# Antibody Fv design against a RelE/StbE family toxin

Target, a type II toxin-antitoxin system mRNA interferase toxin (RelE/StbE family) from Methanobacterium: MTFFLDVSDEAKHRLRKLKKKDPELTKRILKKFDLIIKNPYHYEVLKGDLHDARKAPVGDKYRIIFDIHEDEKSVIILLFGHRKDIYTKNELFKAFQKSKKRR

Starting Fv, numbered sequentially along each chain (H: heavy, L: light; unprefixed residues are the target's): VH: EVKLVESGGGLVQPGGSRKLSCAASGFTLNDYNMAWVRQAPGKGPEWVAFINEFFDNKYYADTVTGRFTISRENAKNTLYLEMSSLRSEDTAMYYCARVLDRNSDDDEREYWGQGTSVTVSS VL: DVVMTQTPLSLPVSLGDQASISCRSSQSLLSSSGEMRLHWYLQKPGQSPKLLIYKLSNRASGVPDRFSGSGSGTDFTLKISRVEAEDLGVYFCSQNLQGMQTFGGGTKLEIK

Modelled complex:
Amino acid sequence: MTFFLDVSDEAKHRLRKLKKKDPELTKRILKKFDLIIKNPYHYEVLKGDLHDARKAPVGDKYRIIFDIHEDEKSVIILLFGHRKDIYTKNELFKAFQKSKKRR
Amino acid sequence: EVKLVESGGGLVQPGGSRKLSCAASGFTLNDYNMAWVRQAPGKGPEWVAFINEFFDNKYYADTVTGRFTISRENAKNTLYLEMSSLRSEDTAMYYCARVLDRNSDDDEREYWGQGTSVTVSS
Amino acid sequence: DVVMTQTPLSLPVSLGDQASISCRSSQSLLSSSGEMRLHWYLQKPGQSPKLLIYKLSNRASGVPDRFSGSGSGTDFTLKISRVEAEDLGVYFCSQNLQGMQTFGGGTKLEIK
Repeated sequence: MTFFLDVSDEAKHRLRKLKKKDPELTKRILKKFDLIIKNPYHYEVLKGDLHDARKAPVGDKYRIIFDIHEDEKSVIILLFGHRKDIYTKNELFKAFQKSKKRR
Repeated sequence: EVKLVESGGGLVQPGGSRKLSCAASGFTLNDYNMAWVRQAPGKGPEWVAFINEFFDNKYYADTVTGRFTISRENAKNTLYLEMSSLRSEDTAMYYCARVLDRNSDDDEREYWGQGTSVTVSS
Repeated sequence: DVVMTQTPLSLPVSLGDQASISCRSSQSLLSSSGEMRLHWYLQKPGQSPKLLIYKLSNRASGVPDRFSGSGSGTDFTLKISRVEAEDLGVYFCSQNLQGMQTFGGGTKLEIK
């Protein structure tokens, strides 16, 4: 079953900028969104401050961070970025906190 | 000013086809979640097709799956609904809508067109 | 699929009365972010539906304070403290918690 796709405000802002600067990377990221919603549990669970969120690779250098909302049958894309700096971005933690506000 | 104008409705025989259009102005259609919503006489609205703002991620009601196709043409800022194998129960007013984004903190606005009527009758 | 059930089907009133419309969902509408994803629409004759109340109790822009929404879990109520002529029409509840949005069957608010 395909999950419903949601995208955080933080990720939307990044996507809109990226569409102008690197259309090909944008295509690869959006293609990965489609794969994620078809089998989100396939992807690695994060630990620590982002626990229970998951990551999906886009090539060697990029990561998509997302959360699964079981009750809603949805996936929310929290943020995407380069693997070396995505985990330190305030935008990611802001999106994650909003995703986890309930419970 | 945000506007949505539907066209392409009319009378159609059962088994026939119809393509509805929705011209958007005042905003870039590709930046928003969009839906086709129908309302049969005396009934509640029914979302029949939905398209996500970021790619051609599309969802359909079970009642229309395999028969209806939502698409958009970004160059014309236009949303489409292609309908085939039409049945009498598809008779309704068809609205194009820019719908709530359930993940936006303050998205309180929806915009609906005035609708285009589709009547499926022998 | 989340099923929305409204009662009553028709609600005859006199102007100035309080009106109360009920809506039930087949499952909780509380989201993972803590929001109740229950909305109300008013459809006046010859018009498309218009958002009235969003996320349980928030009035959309321009909606008078005589309208209030409340509820919990699966049981929701729209109240109109003093019905005016402009309030007549068909009211729909809806959910956007899961999948595509679904609507109740409607409650027609009409003059006795």

All structures and binding effects here were computed, not measured.

## 1. H:N52I

H:Asn52 in CDR-H2 only grazed Leu5. The swap to isoleucine was predicted to be detrimental to binding.

Isoleucine packed against Leu5, but H:Tyr59 lost its hydrogen bond to the Phe3 backbone and H:Phe54 shifted from Lys12 to Lys19. A branched, nonpolar side chain may have unsettled the loop.

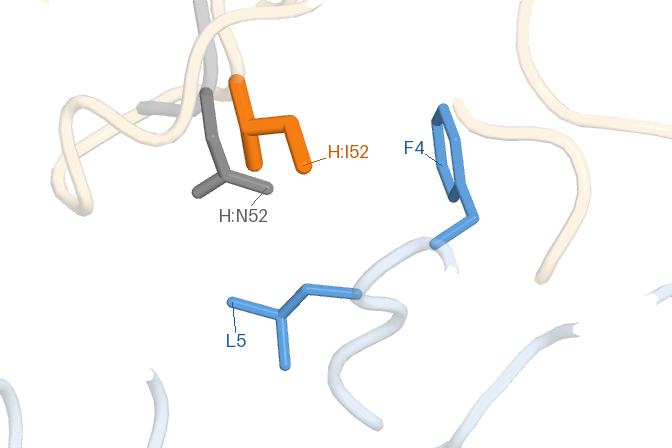
H:N52I beside Phe4 and Leu5, with the old side chain gray, the new one orange and target residues blue. In every panel, a dashed line is a polar contact in that particular model; the text counts only contacts that most of the models share.

## 2. H:E53A

H:Glu53 in CDR-H2 lay against Lys12 and formed a salt bridge with Arg16. Against the baseline (the best design so far), the predicted advantage went to the alanine variant, which replaced it.

Alanine made no lasting contact, but H:Asp31 paired with Arg16, H:Asn52 packed on Leu5 and H:Arg102 on Asp6. The smaller residue perhaps let its neighbors settle closer.

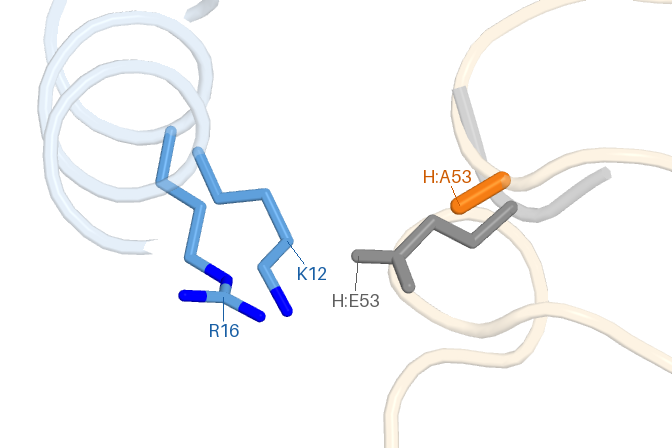
H:E53A with Lys12 and Arg16.

## 3. H:D31Y + H:N52D + H:Y59W

H:Asp31 in CDR-H1 paired with Arg16 and Lys19. H:Asn52 and H:Tyr59 in CDR-H2 both hydrogen-bonded to the Leu5 backbone, and the tyrosine also engaged Phe3 and Phe4. With these swaps, predicted binding came out far weaker than the baseline's.

The complex could not be modelled reliably. Losing the salt bridges while altering both backbone partners may have been too much, but no swap could be singled out.

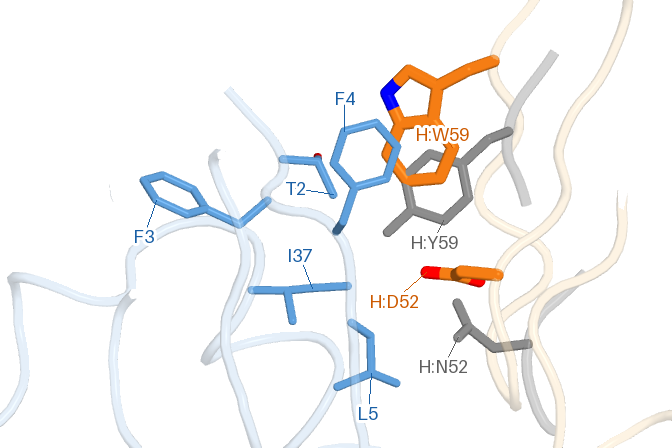
H:Y59W and H:N52D near Phe3, Phe4 and Leu5.

## 4. H:F50R

H:Phe50 in CDR-H2 rested against Phe4. Its arginine variant was predicted to be much the weaker binder.

Arginine formed a salt bridge with Asp6, while H:Arg102 and H:Asn103 stopped packing there. It probably gave up a useful aromatic contact to compete for an acid that already had partners.

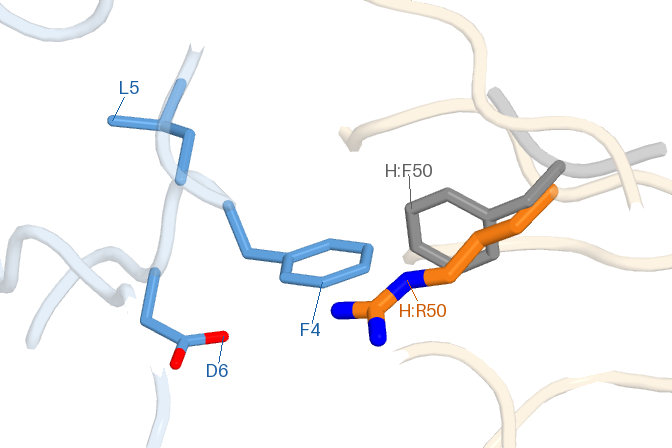
H:F50R with Phe4, Leu5 and Asp6.

## 5. L:S33Q

L:Ser33 in CDR-L1 brushed Lys98, Ser99, Lys101 and Arg102 near the target's C-terminus. For modelled binding, glutamine here was detrimental.

It hydrogen-bonded to the Lys98 backbone and gained a backbone-to-backbone bond with the target's Arg102. These gains did not explain the result, though pinning a flexible tail can carry a cost.

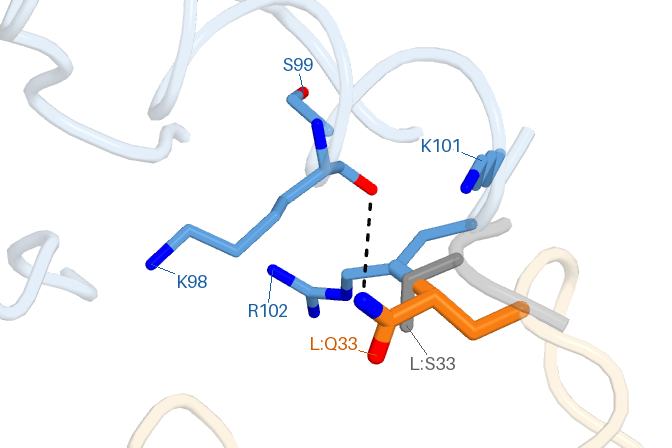
L:S33Q with Lys98, Ser99, Lys101 and Arg102.

## 6. H:E110D

H:Glu110 in CDR-H3 had no stable contact with the target. Between its aspartate variant and the baseline, predictions favored the variant, which was carried forward.

Aspartate made no stable contact either. H:Asp106 moved away from like-charged Asp9, but H:Asp101 approached Asp6 and L:Arg37 lost its salt bridge with Glu72. These mixed changes offered no clear explanation.

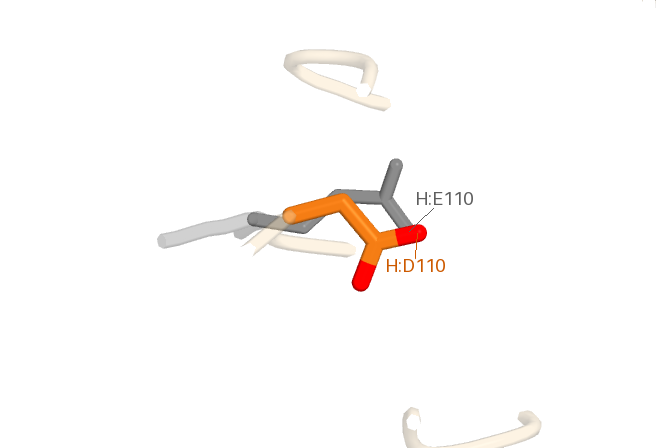
H:E110D, with no target residue near enough to draw.

## 7. L:Q98K

L:Gln98 in CDR-L3 hydrogen-bonded to the Asp71 backbone and packed against Glu72 and Lys73. With lysine, computed binding came out weaker than the baseline's.

Only the Glu72 packing remained, and no salt bridge formed despite the nearby acids. The amide likely suited the backbone better than a charge placed near Lys73.

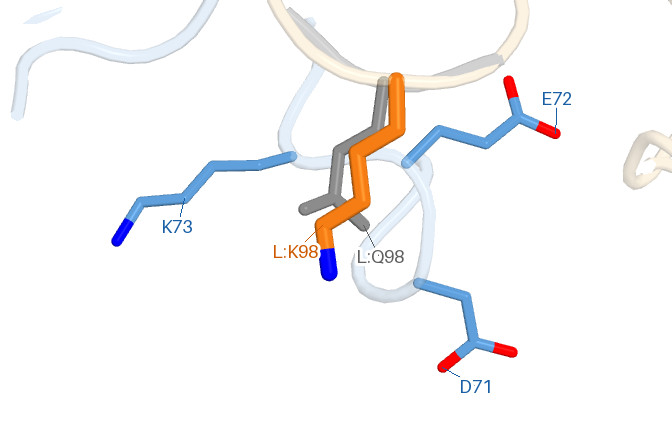
L:Q98K with Asp71, Glu72 and Lys73.

## 8. H:F54S + H:S104N + L:S32Q

H:Phe54 in CDR-H2 nestled among Lys12, Leu15, Arg16 and Leu30. H:Ser104 in CDR-H3 hydrogen-bonded to Asp9, and L:Ser32 in CDR-L1 to Glu72. This candidate was predicted to bind far more weakly than the baseline.

H:Ser54 only skimmed Arg16 and Lys19, H:Asn104 had no lasting partner, and L:Gln32 moved to Asp71 and Arg103. Any of the three lost interactions could have contributed.

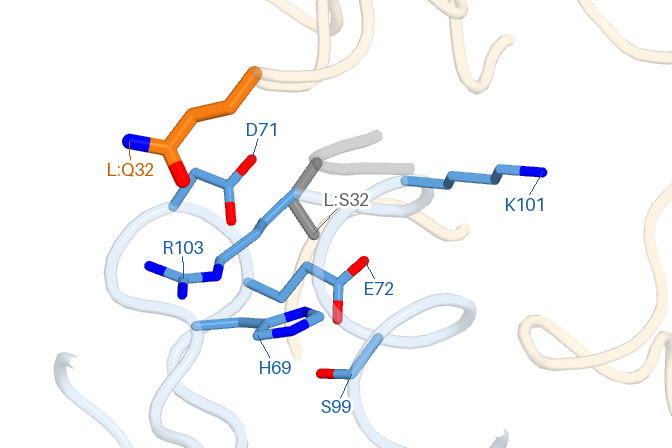
L:S32Q with His69, Asp71, Glu72 and Arg103.

## 9. L:S32K

L:Ser32 held Glu72 through both its backbone and its hydroxyl. A lysine here was detrimental to predicted binding.

Like glutamine before it, lysine turned to Asp71 and Arg103 and gave up the Glu72 bonds. That suggested a spot sized for a short polar residue.

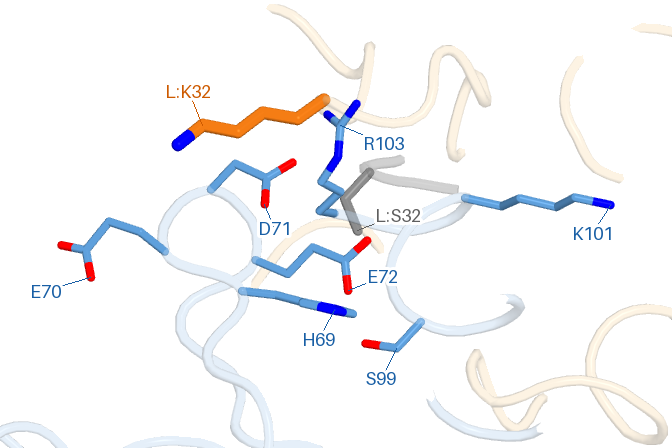
L:S32K with Asp71, Glu72 and Arg103.

## 10. H:S104K

H:Ser104 hydrogen-bonded to Asp9. Against the lysine variant, the baseline held a large predicted advantage.

Lysine did form a salt bridge with Asp9, but H:Asp101 drew near that acid, H:Arg102 neared the target's Arg102, and H:Phe54 lost Leu30. The longer side chain may have shifted the loop into repulsive pairings.

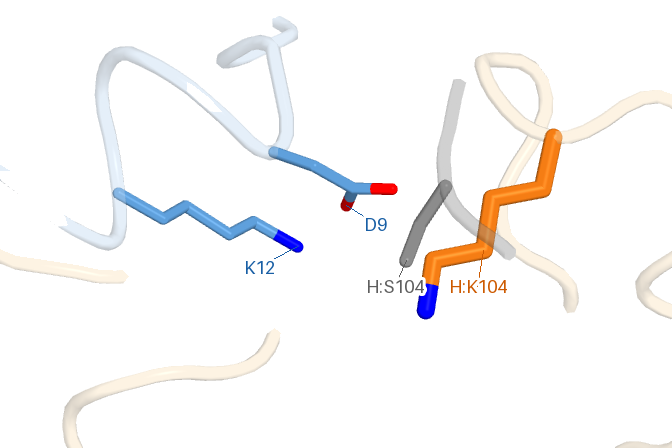
H:S104K with Asp9 and Lys12.

## 11. H:D106E + L:S31A + L:E35D

H:Asp106 in CDR-H3 and L:Glu35 in CDR-L1 had no firm contacts, and L:Ser31, also in CDR-L1, grazed Glu72. With these swaps, predicted binding came out stronger, and the candidate became the baseline.

H:Glu106 hydrogen-bonded to His13 and packed on Asp9 despite their like charges. H:Asp105 gained a salt bridge with Lys98, while contacts at the two light-chain positions were unchanged. Glutamate's extra reach may have helped, but it was never tested alone.

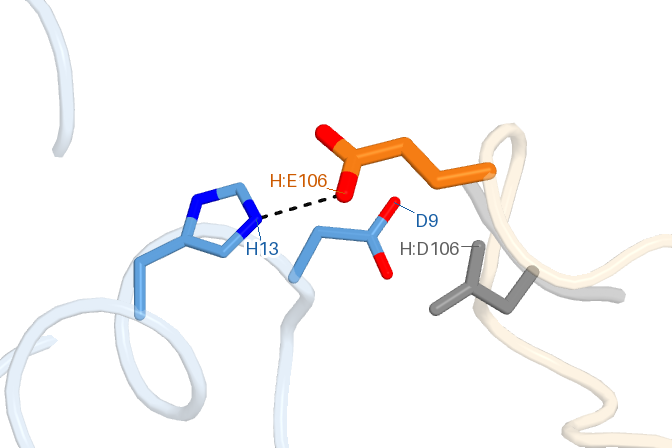
H:D106E with Asp9 and His13, the old binder overlaid on the new pose.

## 12. H:F50M + H:F54A + L:S33R

H:Phe50 packed on Phe4, H:Phe54 lay among Lys12, Leu15, Arg16 and Leu30, and L:Ser33 brushed the C-terminal tail. This variant was modelled as a much weaker binder than the baseline.

Methionine kept the Phe4 contact, and arginine lay along the tail, pairing with Glu72 but nearing the target's Arg102. Alanine hardly reached the helices. The lost ring at H:Phe54 was a plausible cause, though not an isolated one.

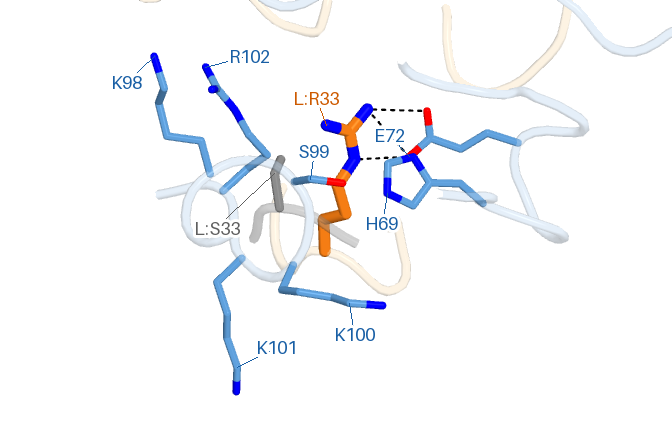
L:S33R with His69, Glu72 and the stretch from Lys98 to Arg102.

## 13. H:F54Q

H:Phe54 touched Leu15, Leu30, Lys12 and Arg16. The swap to glutamine was predicted to be highly detrimental.

Only the Leu15 contact survived, and H:Asp31 lost its salt bridge with Lys19. Leucines and the aliphatic stems of basic residues appeared to need a large hydrophobic partner, consistent with the serine and alanine candidates.

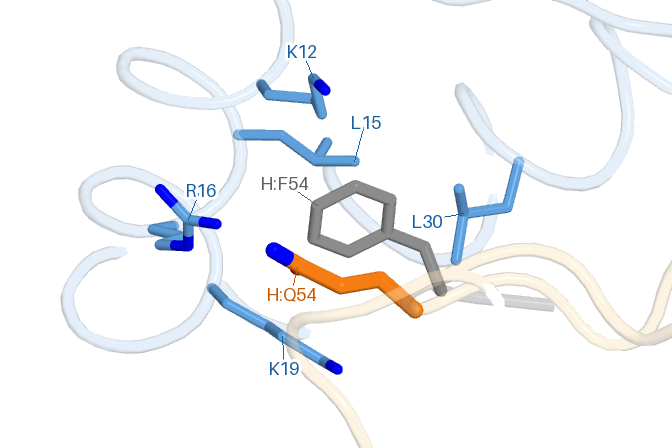
H:F54Q with Lys12, Leu15, Arg16 and Leu30.

## 14. L:G99M

L:Gly99 in CDR-L3 sat just within reach of Phe4. Compared with the methionine variant, the baseline was far ahead in predicted binding.

Methionine packed on Phe4, but H:Phe50 and H:Arg102 lost that contact, and H:Tyr59 lost its bond to Leu5. The new side chain probably crowded an occupied site.

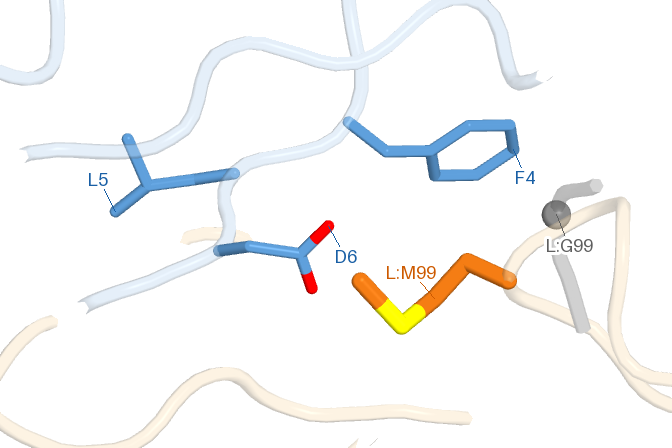
L:G99M with Phe4, Leu5 and Asp6.

## 15. H:Y59F

H:Tyr59 packed on Phe3 and Phe4 and hydrogen-bonded to the Phe3 and Leu5 backbones. With phenylalanine, predicted binding came out about equal, and the baseline stayed.

The hydrogen bonds vanished, but the ring packed on Thr2 and Phe4, and H:Asn57 reached Ile37. The hydroxyl seemed dispensable, perhaps because new packing compensated.

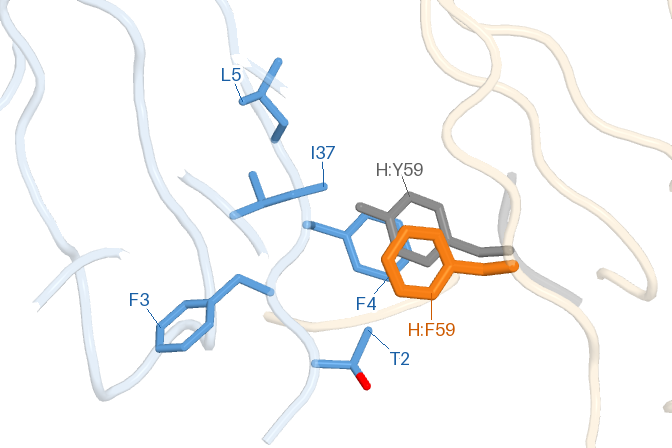
H:Y59F with Thr2, Phe3, Phe4, Leu5 and Ile37.

## Final design

Candidate 11 was the best overall, carrying H:E53A + H:D106E + H:E110D + L:S31A + L:E35D. It had a confidently modelled interface and was predicted to bind far better than the starting Fv.

Final sequence: VH: EVKLVESGGGLVQPGGSRKLSCAASGFTLNDYNMAWVRQAPGKGPEWVAFINAFFDNKYYADTVTGRFTISRENAKNTLYLEMSSLRSEDTAMYYCARVLDRNSDEDERDYWGQGTSVTVSS VL: DVVMTQTPLSLPVSLGDQASISCRSSQSLLASSGDMRLHWYLQKPGQSPKLLIYKLSNRASGVPDRFSGSGSGTDFTLKISRVEAEDLGVYFCSQNLQGMQTFGGGTKLEIK

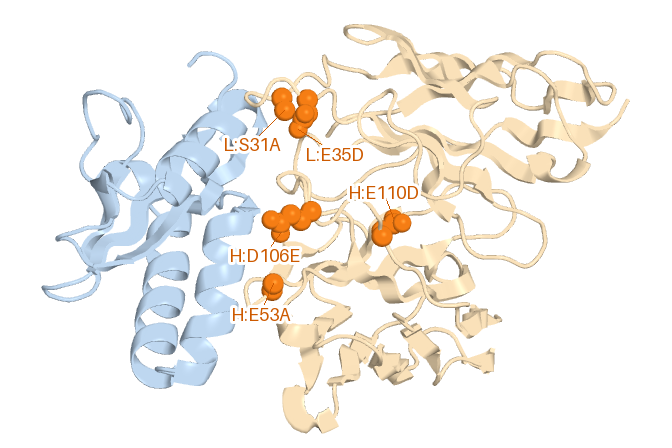
The final complex, with the target pale blue, the binder pale orange and side chains changed from the start as orange spheres.

## What the target wants

The predictions favored aromatic CDR-H2 residues: H:Phe54 against the helices at Leu15 and Leu30, H:Phe50 against Phe4, and tyrosine or phenylalanine at H:59. H:Phe55 added packing on Leu5, Leu30 and Phe33, though it was never varied.

Around that core, they favored compact or uncharged polar partners: H:Asn52 for the Leu5 backbone, H:Ser104 for Asp9, L:Ser32 for Glu72 and L:Gln98 for the Asp71 backbone. The final model also paired H:Asp31 with Arg16 and Lys19, H:Asp101 with Lys12, and H:Arg102 with Asp6. Alanine was preferred to glutamate at H:53, and aspartate to glutamate at H:110.

The predictions argued against shrinking H:Phe54, adding bulk at L:Gly99 or L:Ser33, and introducing lysine or arginine beside the target's acids, which fared worse even when a new salt bridge formed.